The surface this nanobody covers, on an SIS domain-containing protein, is a patchwork of helix, strand and loop. It takes in a stretch around a glycine and a histidine, an acidic loop, and a lysine-bearing helix near the end of the chain. All structures and binding outcomes here come from computation, and none has been measured.

The target sequence: MKARDKFYSAIKGILDGISKDEGANLDKAARIMADAIEAGHLIYVFGTGGHSYICAEEMFYRTGGLVPVNSMLDAGVSLAFGAGRSTWIERLPGYSQRVIKSYGLGEGDVLIVGNAYGINSATIDAAVEGKRLGAKVIAITSPAFSRQIPKDHPARHPSGKNLFELEEVDVVLDNHMPLGDAVVEVEGLEGVKVGPSSTMANAFTINSLVVTVVEMLVERGVEPPVWVSSNMPGGDERNAKYLKKYGPVIKHLL

The starting nanobody: QVQLQESGGGLVQAGGSLRLSCAASGHTSSLRAMGWFRQAPGKEREFVGAILLKVGYTSYADSVKDRFTISRDNAKNTVYLEMNNLKPEDTAVYYCAASNSYLIDDEYKKHFKYWGQGTQVTVSS

The predicted pose of the binder on its target:
């Protein structure tokens, strides 16, 4: 079996597992989000820990995605602005508390905290601060990974807590990420796996959630605020109304 | 609970100006928008304009656009309605309203949950 076929098989298994096991929690998270959207509130998304940043990007400003999303695209935890230093910043207690506070979320809003591992300071402090400000908190993370890391590991928040166990988290979405993220063994490369899984697992979880929210809004008789392709007839006109309505309140939209 | 108190209403001649104030008290930290509605005798209450408190973005009804200006003083939890070039058809009771929603155009009247008692504005010809 070629390495790319092993990768496909492993990723398919992860996505199948999410689809099989996470439906009840996806429904619960989607109800929280649909309630907020119907009431005219915002969804905030903060992704930390290297490529967990994709959680904030994946829900933001894309064809077939939700409009009222104020993703927290912080430069300090972005690989684009310094990969090595982003590791230091994600481990810095208090950093993400200030990021969350600066976006102005509060009662009625929803905060999604995405981190594949669920242990670092940026992740824990974000969830705690979001709840303190009155938001409902949804976590996208791997309980199986978090459980296996010693409480005193240097990557951990000083409290030693796991994101999935926090009282502040209203719903946990398990991304089914395997220990170590990489899923492929290659003959001749001993002791090291390749082919990270977390980006696809997180993106699949995010979009499974988005489509569930849209379905719930339709069932309620609420017109879902969704982006359409600007490359299709009428797309620019449809999207323009949302850019006007949300441009003043979504930090990175304009 | 949020309480809203309007002031500044009165009688003015056509072409004149008037400034209304609305002070919010109580649990104001959850408010995202404040605005103004009006109701003329025999008519339904209509949207005049609103302001997003944090960013200062304003939205106005077409009938008052370019004549009315909304501003805020967040330190005092107060919003203002500056009404210029007033016309007899502007005669109404003006109500302050407040919302926890970020959406403030006339389609979102239902999101304004808190209301003041109103202040009378009368524009004589």
């Amino acid at each position: 079996m070629k390495a790319r076929d092993k990768f496909y098989s492993a990723i398919k298994g992860i996505l199948d597992g999410i689809s099989k096991d996470e439906g009840a929690n996806l429904d619960k998270a989607a109800r929280i989000m649909a309630d907020a959207i119907e009431a005219g509130h915002l969804i905030y998304v903060f992704g930390t820990g290297g490529h967990s940043y994709i959680c904030a990007e994946e829900m933001f400003y894309r064809t077939g995605g939700l409009v009222p999303v104020n993703s927290m695209l912080d430069a300090g935890v972005s690989l684009a602005f310094g990969a090595g230093r982003s590791t230091w910043i994600e481990r810095l207690p208090g950093y993400s508390q200030r990021v969350i506070k600066s976006y102005g979320l509060g009662e009625g809003d929803v905060l999604i905290v995405g981190n594949a591992y669920g242990i670092n300071s940026a992740t824990i402090d974000a969830a705690v601060e979001g709840k303190r400000l009155g938001a409902k908190v949804i976590a996208i993370t791997s309980p199986a990974f978090s459980r296996q890391i010693p409480k005193d590991h240097p990557a951990r928040h000083p409290s030693g807590k796991n994101l999935f166990e926090l009282e502040e988290v209203d719903v946990v979405l398990d991304n089914h990420m395997p220990l170590g993220d990489a899923v492929v063994e290659v003959e001749g490369l001993e002791g090291v796996k390749v082919g990270p899984s977390s980006t696809m697992a997180n993106a699949f979880t995010i979009n499974s959630l988005v489509v569930t929210v849209v379905e719930m809004l339709v069932e309620r008789g609420v017109e879902p605020p969704v982006w359409v392709s600007s490359n299709m007839p009428g797309g620019d006109e449809r999207n323009a109304k949302y850019l006007k309505k949300y441009g003043p309140v979504i930090k990175h939209l304009l | 609970q949020v309480q809203l108190q309007e002031s500044g209403g009165g009688l003015v001649q056509a072409g004149g100006s008037l400034r209304l104030s609305c002070a919010a008290s109580g649990h104001t930290s959850s408010l995202r928008a404040m605005g103004w509605f009006r109701q003329a005798p025999g008519k339904e209450r209509e949207f005049v304009g609103a302001i997003l408190l944090k960013v200062g973005y304003t939205s106005y009804a077409d009938s008052v656009k370019d004549r009315f200006t909304i501003s805020r003083d967040n330190a005092k939890n107060t919003v203002y309605l500056e009404m210029n070039n007033l016309k007899p058809e502007d005669t109404a009771v003006y109500y302050c309203a407040a919302s926890n929603s970020y959406l403030i155009d006339d389609e979102y009247k239902k999101h304004f949950k808190y209301w003041g008692q109103g202040t009378q504005v009368t524009v004589s010809s």

Numbering runs sequentially along each chain, with no antibody scheme. Each variant is built on the baseline, the best design so far.

## Arginine 32 in CDR1

The binder's Arg32 forms a salt bridge with target Asp109 and a hydrogen bond to the backbone of target Glu107. Does R32N make a better binder? No, it is predicted to bind worse. Asn32 only grazes target His41, probably lacking the reach and charge to engage the acidic loop.

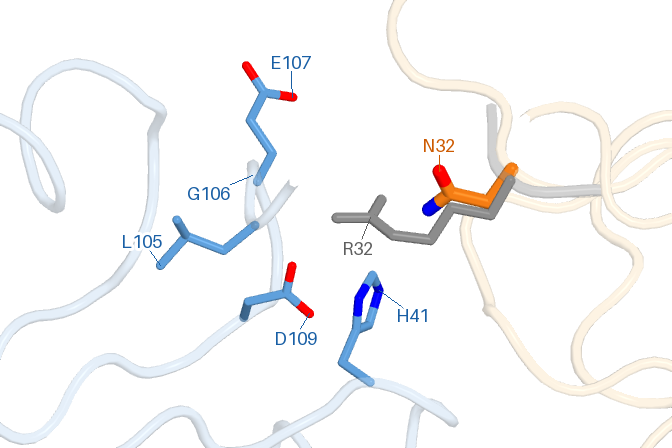
R32N near target His41, Glu107 and Asp109, with the old side chain gray, the new one orange and target residues blue. In every panel, a dashed line is a polar contact in that particular model; some don't hold up in repeat predictions, and the text doesn't count them.

## Two neighbors in CDR3

S101N/Y102N replaces a serine hydrogen-bonded to target Gly40 and a tyrosine that packs against His41, Leu42, Asp109 and Val249 while hydrogen-bonding to Gly40, Tyr44 and Asp109. Upgrade or downgrade? A large predicted downgrade. The model cannot place this variant reliably. Losing the well-connected ring is a plausible cause, though Asn101 may contribute.

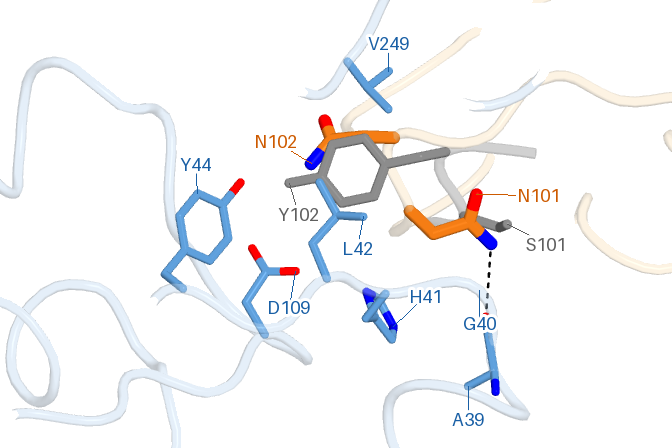
S101N/Y102N with target Gly40, Leu42, Tyr44 and Asp109.

## Positions 100 and 103

The backbone of binder Asn100 hydrogen-bonds to target His41, while Leu103 rests against Gly40 and Tyr246. Would N100Q/L103F hold on more firmly? No, less firmly, the model predicts. No dependable pose emerges, so crowding by the larger side chains is only a guess.

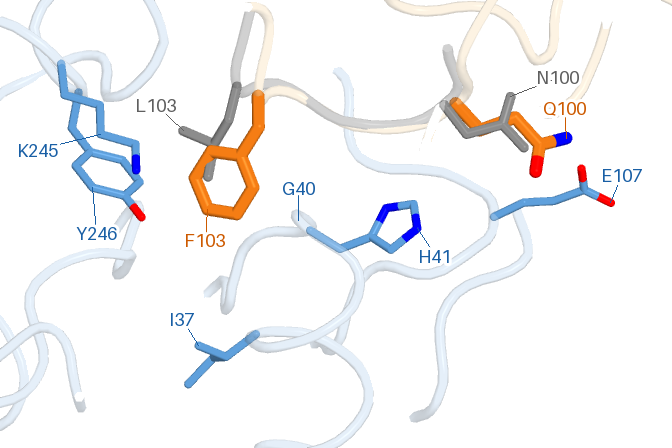
N100Q/L103F with target Gly40, His41 and Tyr246.

## Phenylalanine and arginine

Y102F/H111R removes the hydroxyl from binder Tyr102, which bonds to target Tyr44 and Asp109, and replaces a CDR3 histidine lying against Ala39. Is this a better binder? No, computed binding is worse.

Phe102 keeps the Gly40 backbone bond and the packing on Leu42 and Val249, but loses both hydroxyl bonds. Arg111 stays on Ala39 and bonds to the target's Glu38 backbone, while binder Arg32 loses its Glu107 bond. The lost polar contacts may outweigh the gain.

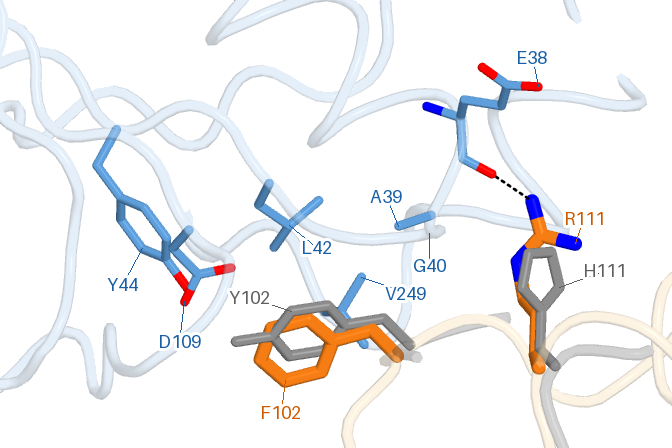
Y102F/H111R with target Glu38, Ala39, Tyr44 and Asp109.

## Aspartate at 111

H111D changes only the histidine resting on target Ala39. Upgrade or downgrade? A steep downgrade in the prediction, with no trustworthy pose. A carboxylate probably suits neither alanine's methyl group nor the neighboring acidic Glu38.

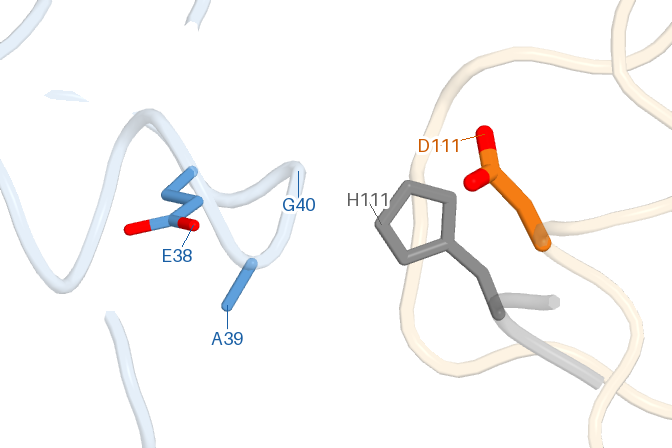
H111D beside target Glu38, Ala39 and Gly40.

## Leucine at 111

Would H111L, replacing that same histidine on target Ala39, give a firmer hold? Yes, predicted binding improves. Leu111 also packs against Ala39, and its hydrocarbon side chain is likely a better match for the methyl group. H111L joins the baseline.

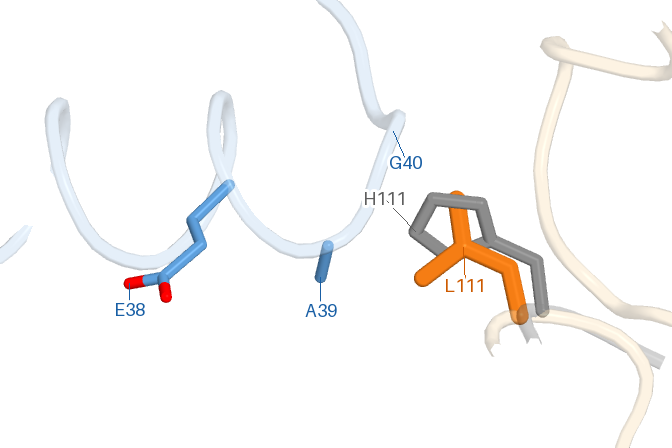
H111L beside target Glu38, Ala39 and Gly40.

## Serine 30 in CDR1

Binder Ser30 just brushes target Glu107. Is S30D an improvement? No, it is predicted to bind about equally, and the baseline keeps serine. Asp30 brings a like charge close to Glu107, but perhaps this peripheral spot is exposed enough for water to soften the repulsion.

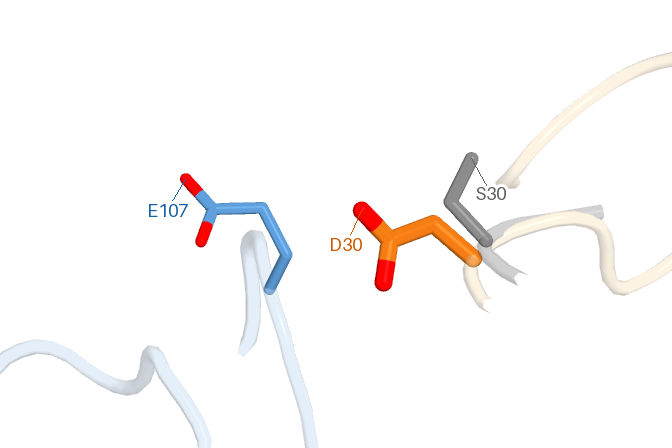
S30D near target Glu107.

## Three packing residues

Y57R/L103Y/L111A changes the CDR2 tyrosine on target Pro248, the leucine on Gly40 and Tyr246, and the leucine on Ala39. Upgrade or downgrade? The model calls it a large downgrade and finds no convincing placement. Disturbing three packing contacts together may be too much, but their effects cannot be separated.

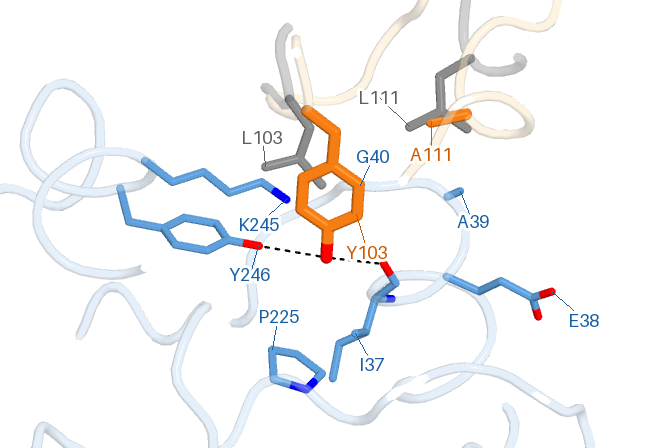
L103Y and L111A with target Ala39, Gly40 and Tyr246.

## Along CDR3

In the baseline, Asn100 packs against target His41, Leu103 against Gly40 and Tyr246, and Tyr108 against Lys245, to which it also hydrogen-bonds. Would N100V/L103Y/Y108E grip more firmly? No, far less firmly in the prediction, and the pose is uncertain. Glutamate could in principle pair with lysine, but lost ring packing or extra bulk at 103 may matter more.

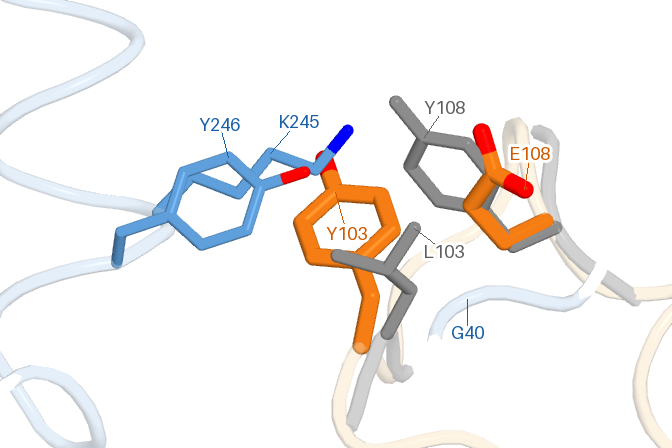
L103Y and Y108E with target Gly40, Lys245 and Tyr246.

## Across CDR1 and CDR3

R32Q/S101D/Y102W replaces the binder's two partners for target Asp109, Arg32 and Tyr102, along with the serine on Gly40. Does it bind better? No, it is predicted to be far worse, and no pose is reliable. Removing a positive charge and adding a negative one plausibly hurts on this acidic surface, and tryptophan may not fit.

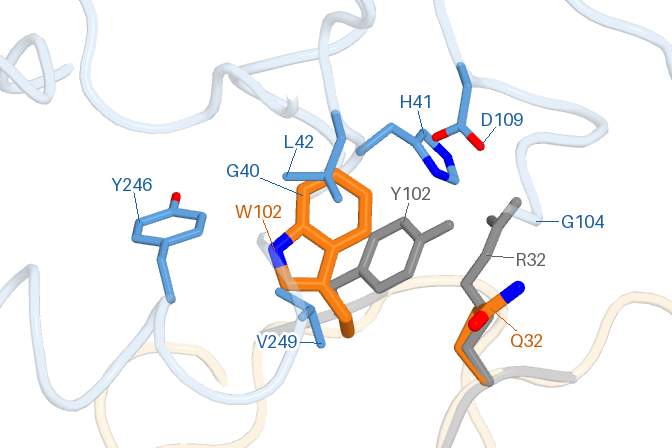
R32Q and Y102W, laid onto the baseline's pose, with target His41, Leu42 and Asp109.

## A serine and two tyrosines

S101G/Y102R/Y108H alters the serine on target Gly40, the tyrosine bonded to Tyr44 and Asp109, and the tyrosine on Lys245. Upgrade or downgrade? A predicted upgrade, and all three substitutions enter the baseline.

Arg102 preserves the bonds to Gly40 and Tyr44 and the packing on Leu42 and Val249, and it forms a salt bridge with Asp109. Gly101 makes only glancing contacts, and His108 packs on Lys245 without the hydrogen bond. The salt bridge is an attractive explanation, although no variant isolates it.

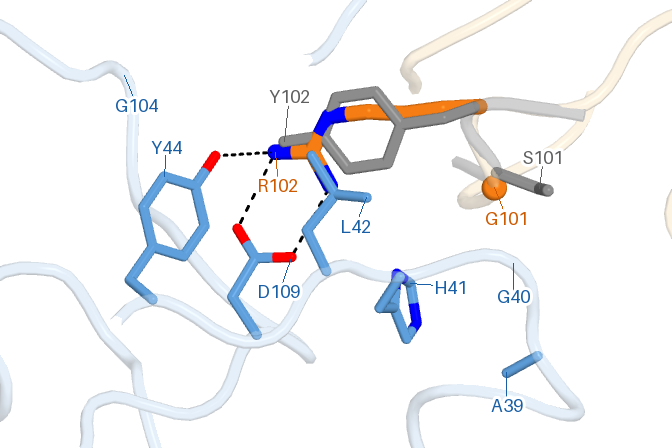
S101G and Y102R with target Gly40, Leu42, Tyr44 and Asp109.

## CDR1 with position 111

Binder Ser30 skims target Glu107, Arg32 bonds to His41, Glu107 and Asp109, and Leu111 covers Ala39. Would S30T/R32I/L111R hold more tightly? No, the computed hold is far weaker, with no credible pose. Isoleucine cannot make arginine's polar contacts, which echoes R32N, though giving up Leu111 may also cost.

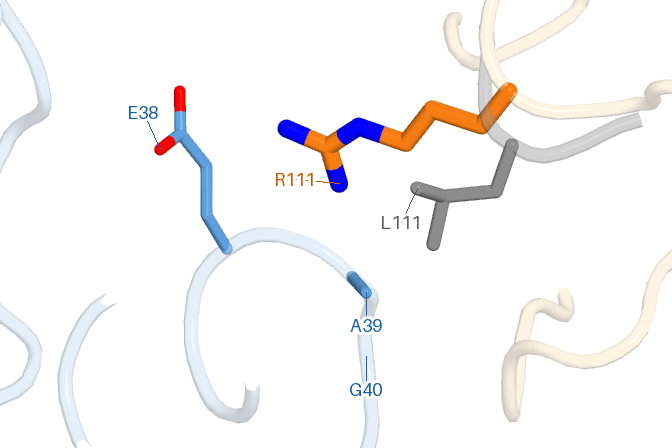
L111R, laid onto the baseline's pose, beside target Glu38, Ala39 and Gly40.

## Positions 100 and 105

Binder Asn100 now only brushes target His41, and Asp105 hardly reaches Lys245. Does N100K/D105Q make a better binder? Yes, according to the model, and both substitutions are carried forward.

Lys100 forms a salt bridge with target Glu107. Gln105 packs against Lys245, as Leu103 now does too, and His108 gains a hydrogen bond to it. Better charge matching and closer packing could both contribute.

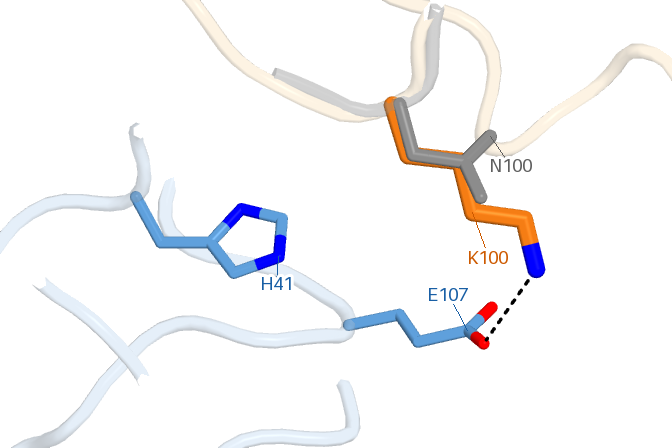
N100K with target His41 and Glu107.

## Two shorter side chains

The binder's own Glu107 forms a salt bridge with target Lys245, and Leu111 sits on Ala39. Is E107D/L111G an upgrade or a downgrade? A large downgrade in predicted binding.

Asp107 keeps the bridge, but Gly111 scarcely meets Ala39. Binder Leu103 and His108 gain contacts, while Arg32 loses two hydrogen bonds and Arg102 leaves Val249. Lost leucine packing and a shifted fit may be responsible, though either substitution could drive the shift.

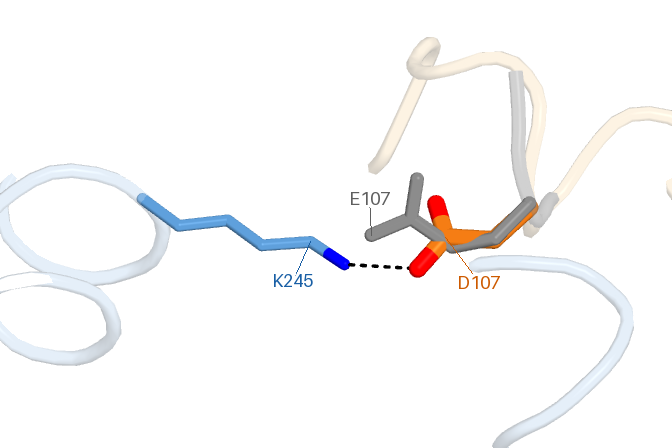
E107D with target Lys245, the old binder laid onto the new pose.

## Histidine and glutamate

Binder Lys100 pairs with target Glu107, and Leu103 nestles among Gly40, Lys245 and Tyr246. Would K100H/L103E hold more firmly? No, much less firmly, the model predicts, and it settles on no clear pose. Mostly neutral histidine probably gives up the salt bridge, while glutamate puts charge into a packing site.

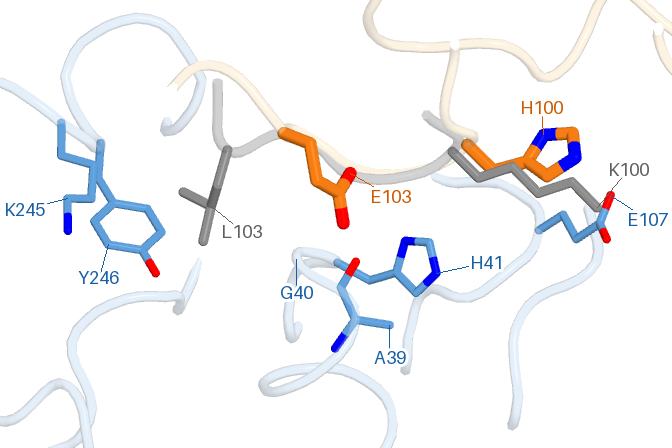
K100H/L103E, laid onto the baseline's pose, with target Gly40, Glu107, Lys245 and Tyr246.

## CDR2 and CDR3 together

K54R/R102Y/Q105E changes a CDR2 lysine grazing target Gly104, the arginine bonded to Tyr44 and Asp109, and the glutamine on Lys245. Is it a better binder? No, predicted binding is far worse.

Arg54 bonds to the backbone of target Ser102 and Tyr103. Binder Tyr102 hydrogen-bonds to Asp109 but lacks the salt bridge and the Tyr44 bond, Glu105 has no lasting contact, and Arg32 loses its His41 bond. These losses likely outweigh the new bonds.

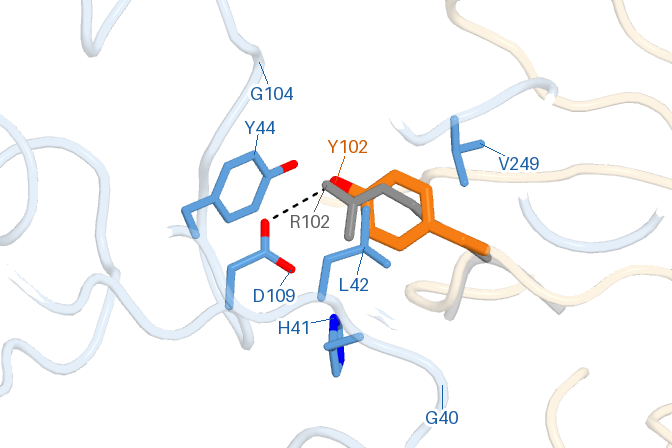
R102Y with target Leu42, Tyr44, Asp109 and Val249.

## What this target wants

The best design carries N100K/S101G/Y102R/D105Q/Y108H/H111L. It is predicted to bind far better than the start, with moderate confidence in the modelled interface.

Its sequence: QVQLQESGGGLVQAGGSLRLSCAASGHTSSLRAMGWFRQAPGKEREFVGAILLKVGYTSYADSVKDRFTISRDNAKNTVYLEMNNLKPEDTAVYYCAASKGRLIQDEHKKLFKYWGQGTQVTVSS

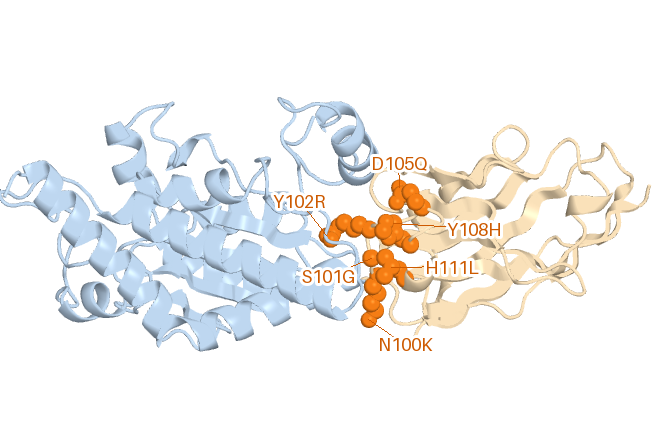
The final complex, with the target pale blue, the binder pale orange and side chains that differ from the start as orange spheres.

The predictions favor long, positive side chains facing the target's acidic loop: Arg32 and Arg102 on Asp109, and Lys100 on Glu107. Binder position 102 seems best served by a residue that both packs on Leu42 and Val249 and donates hydrogen bonds.

Nonpolar contacts suit the neighboring surface, with binder Leu111 on Ala39, Leu103 on Gly40 and Tyr246, and Tyr57 on Pro248. Target Lys245 is met by a salt bridge from binder Glu107 and packing from Gln105 and His108.

The clearest things to avoid are a short, neutral residue at 32 and an acid at 111, each tested alone. Variants that replace Leu103 or strip the side chain at 111 down to alanine or glycine also fare worse in the model, though always alongside other substitutions.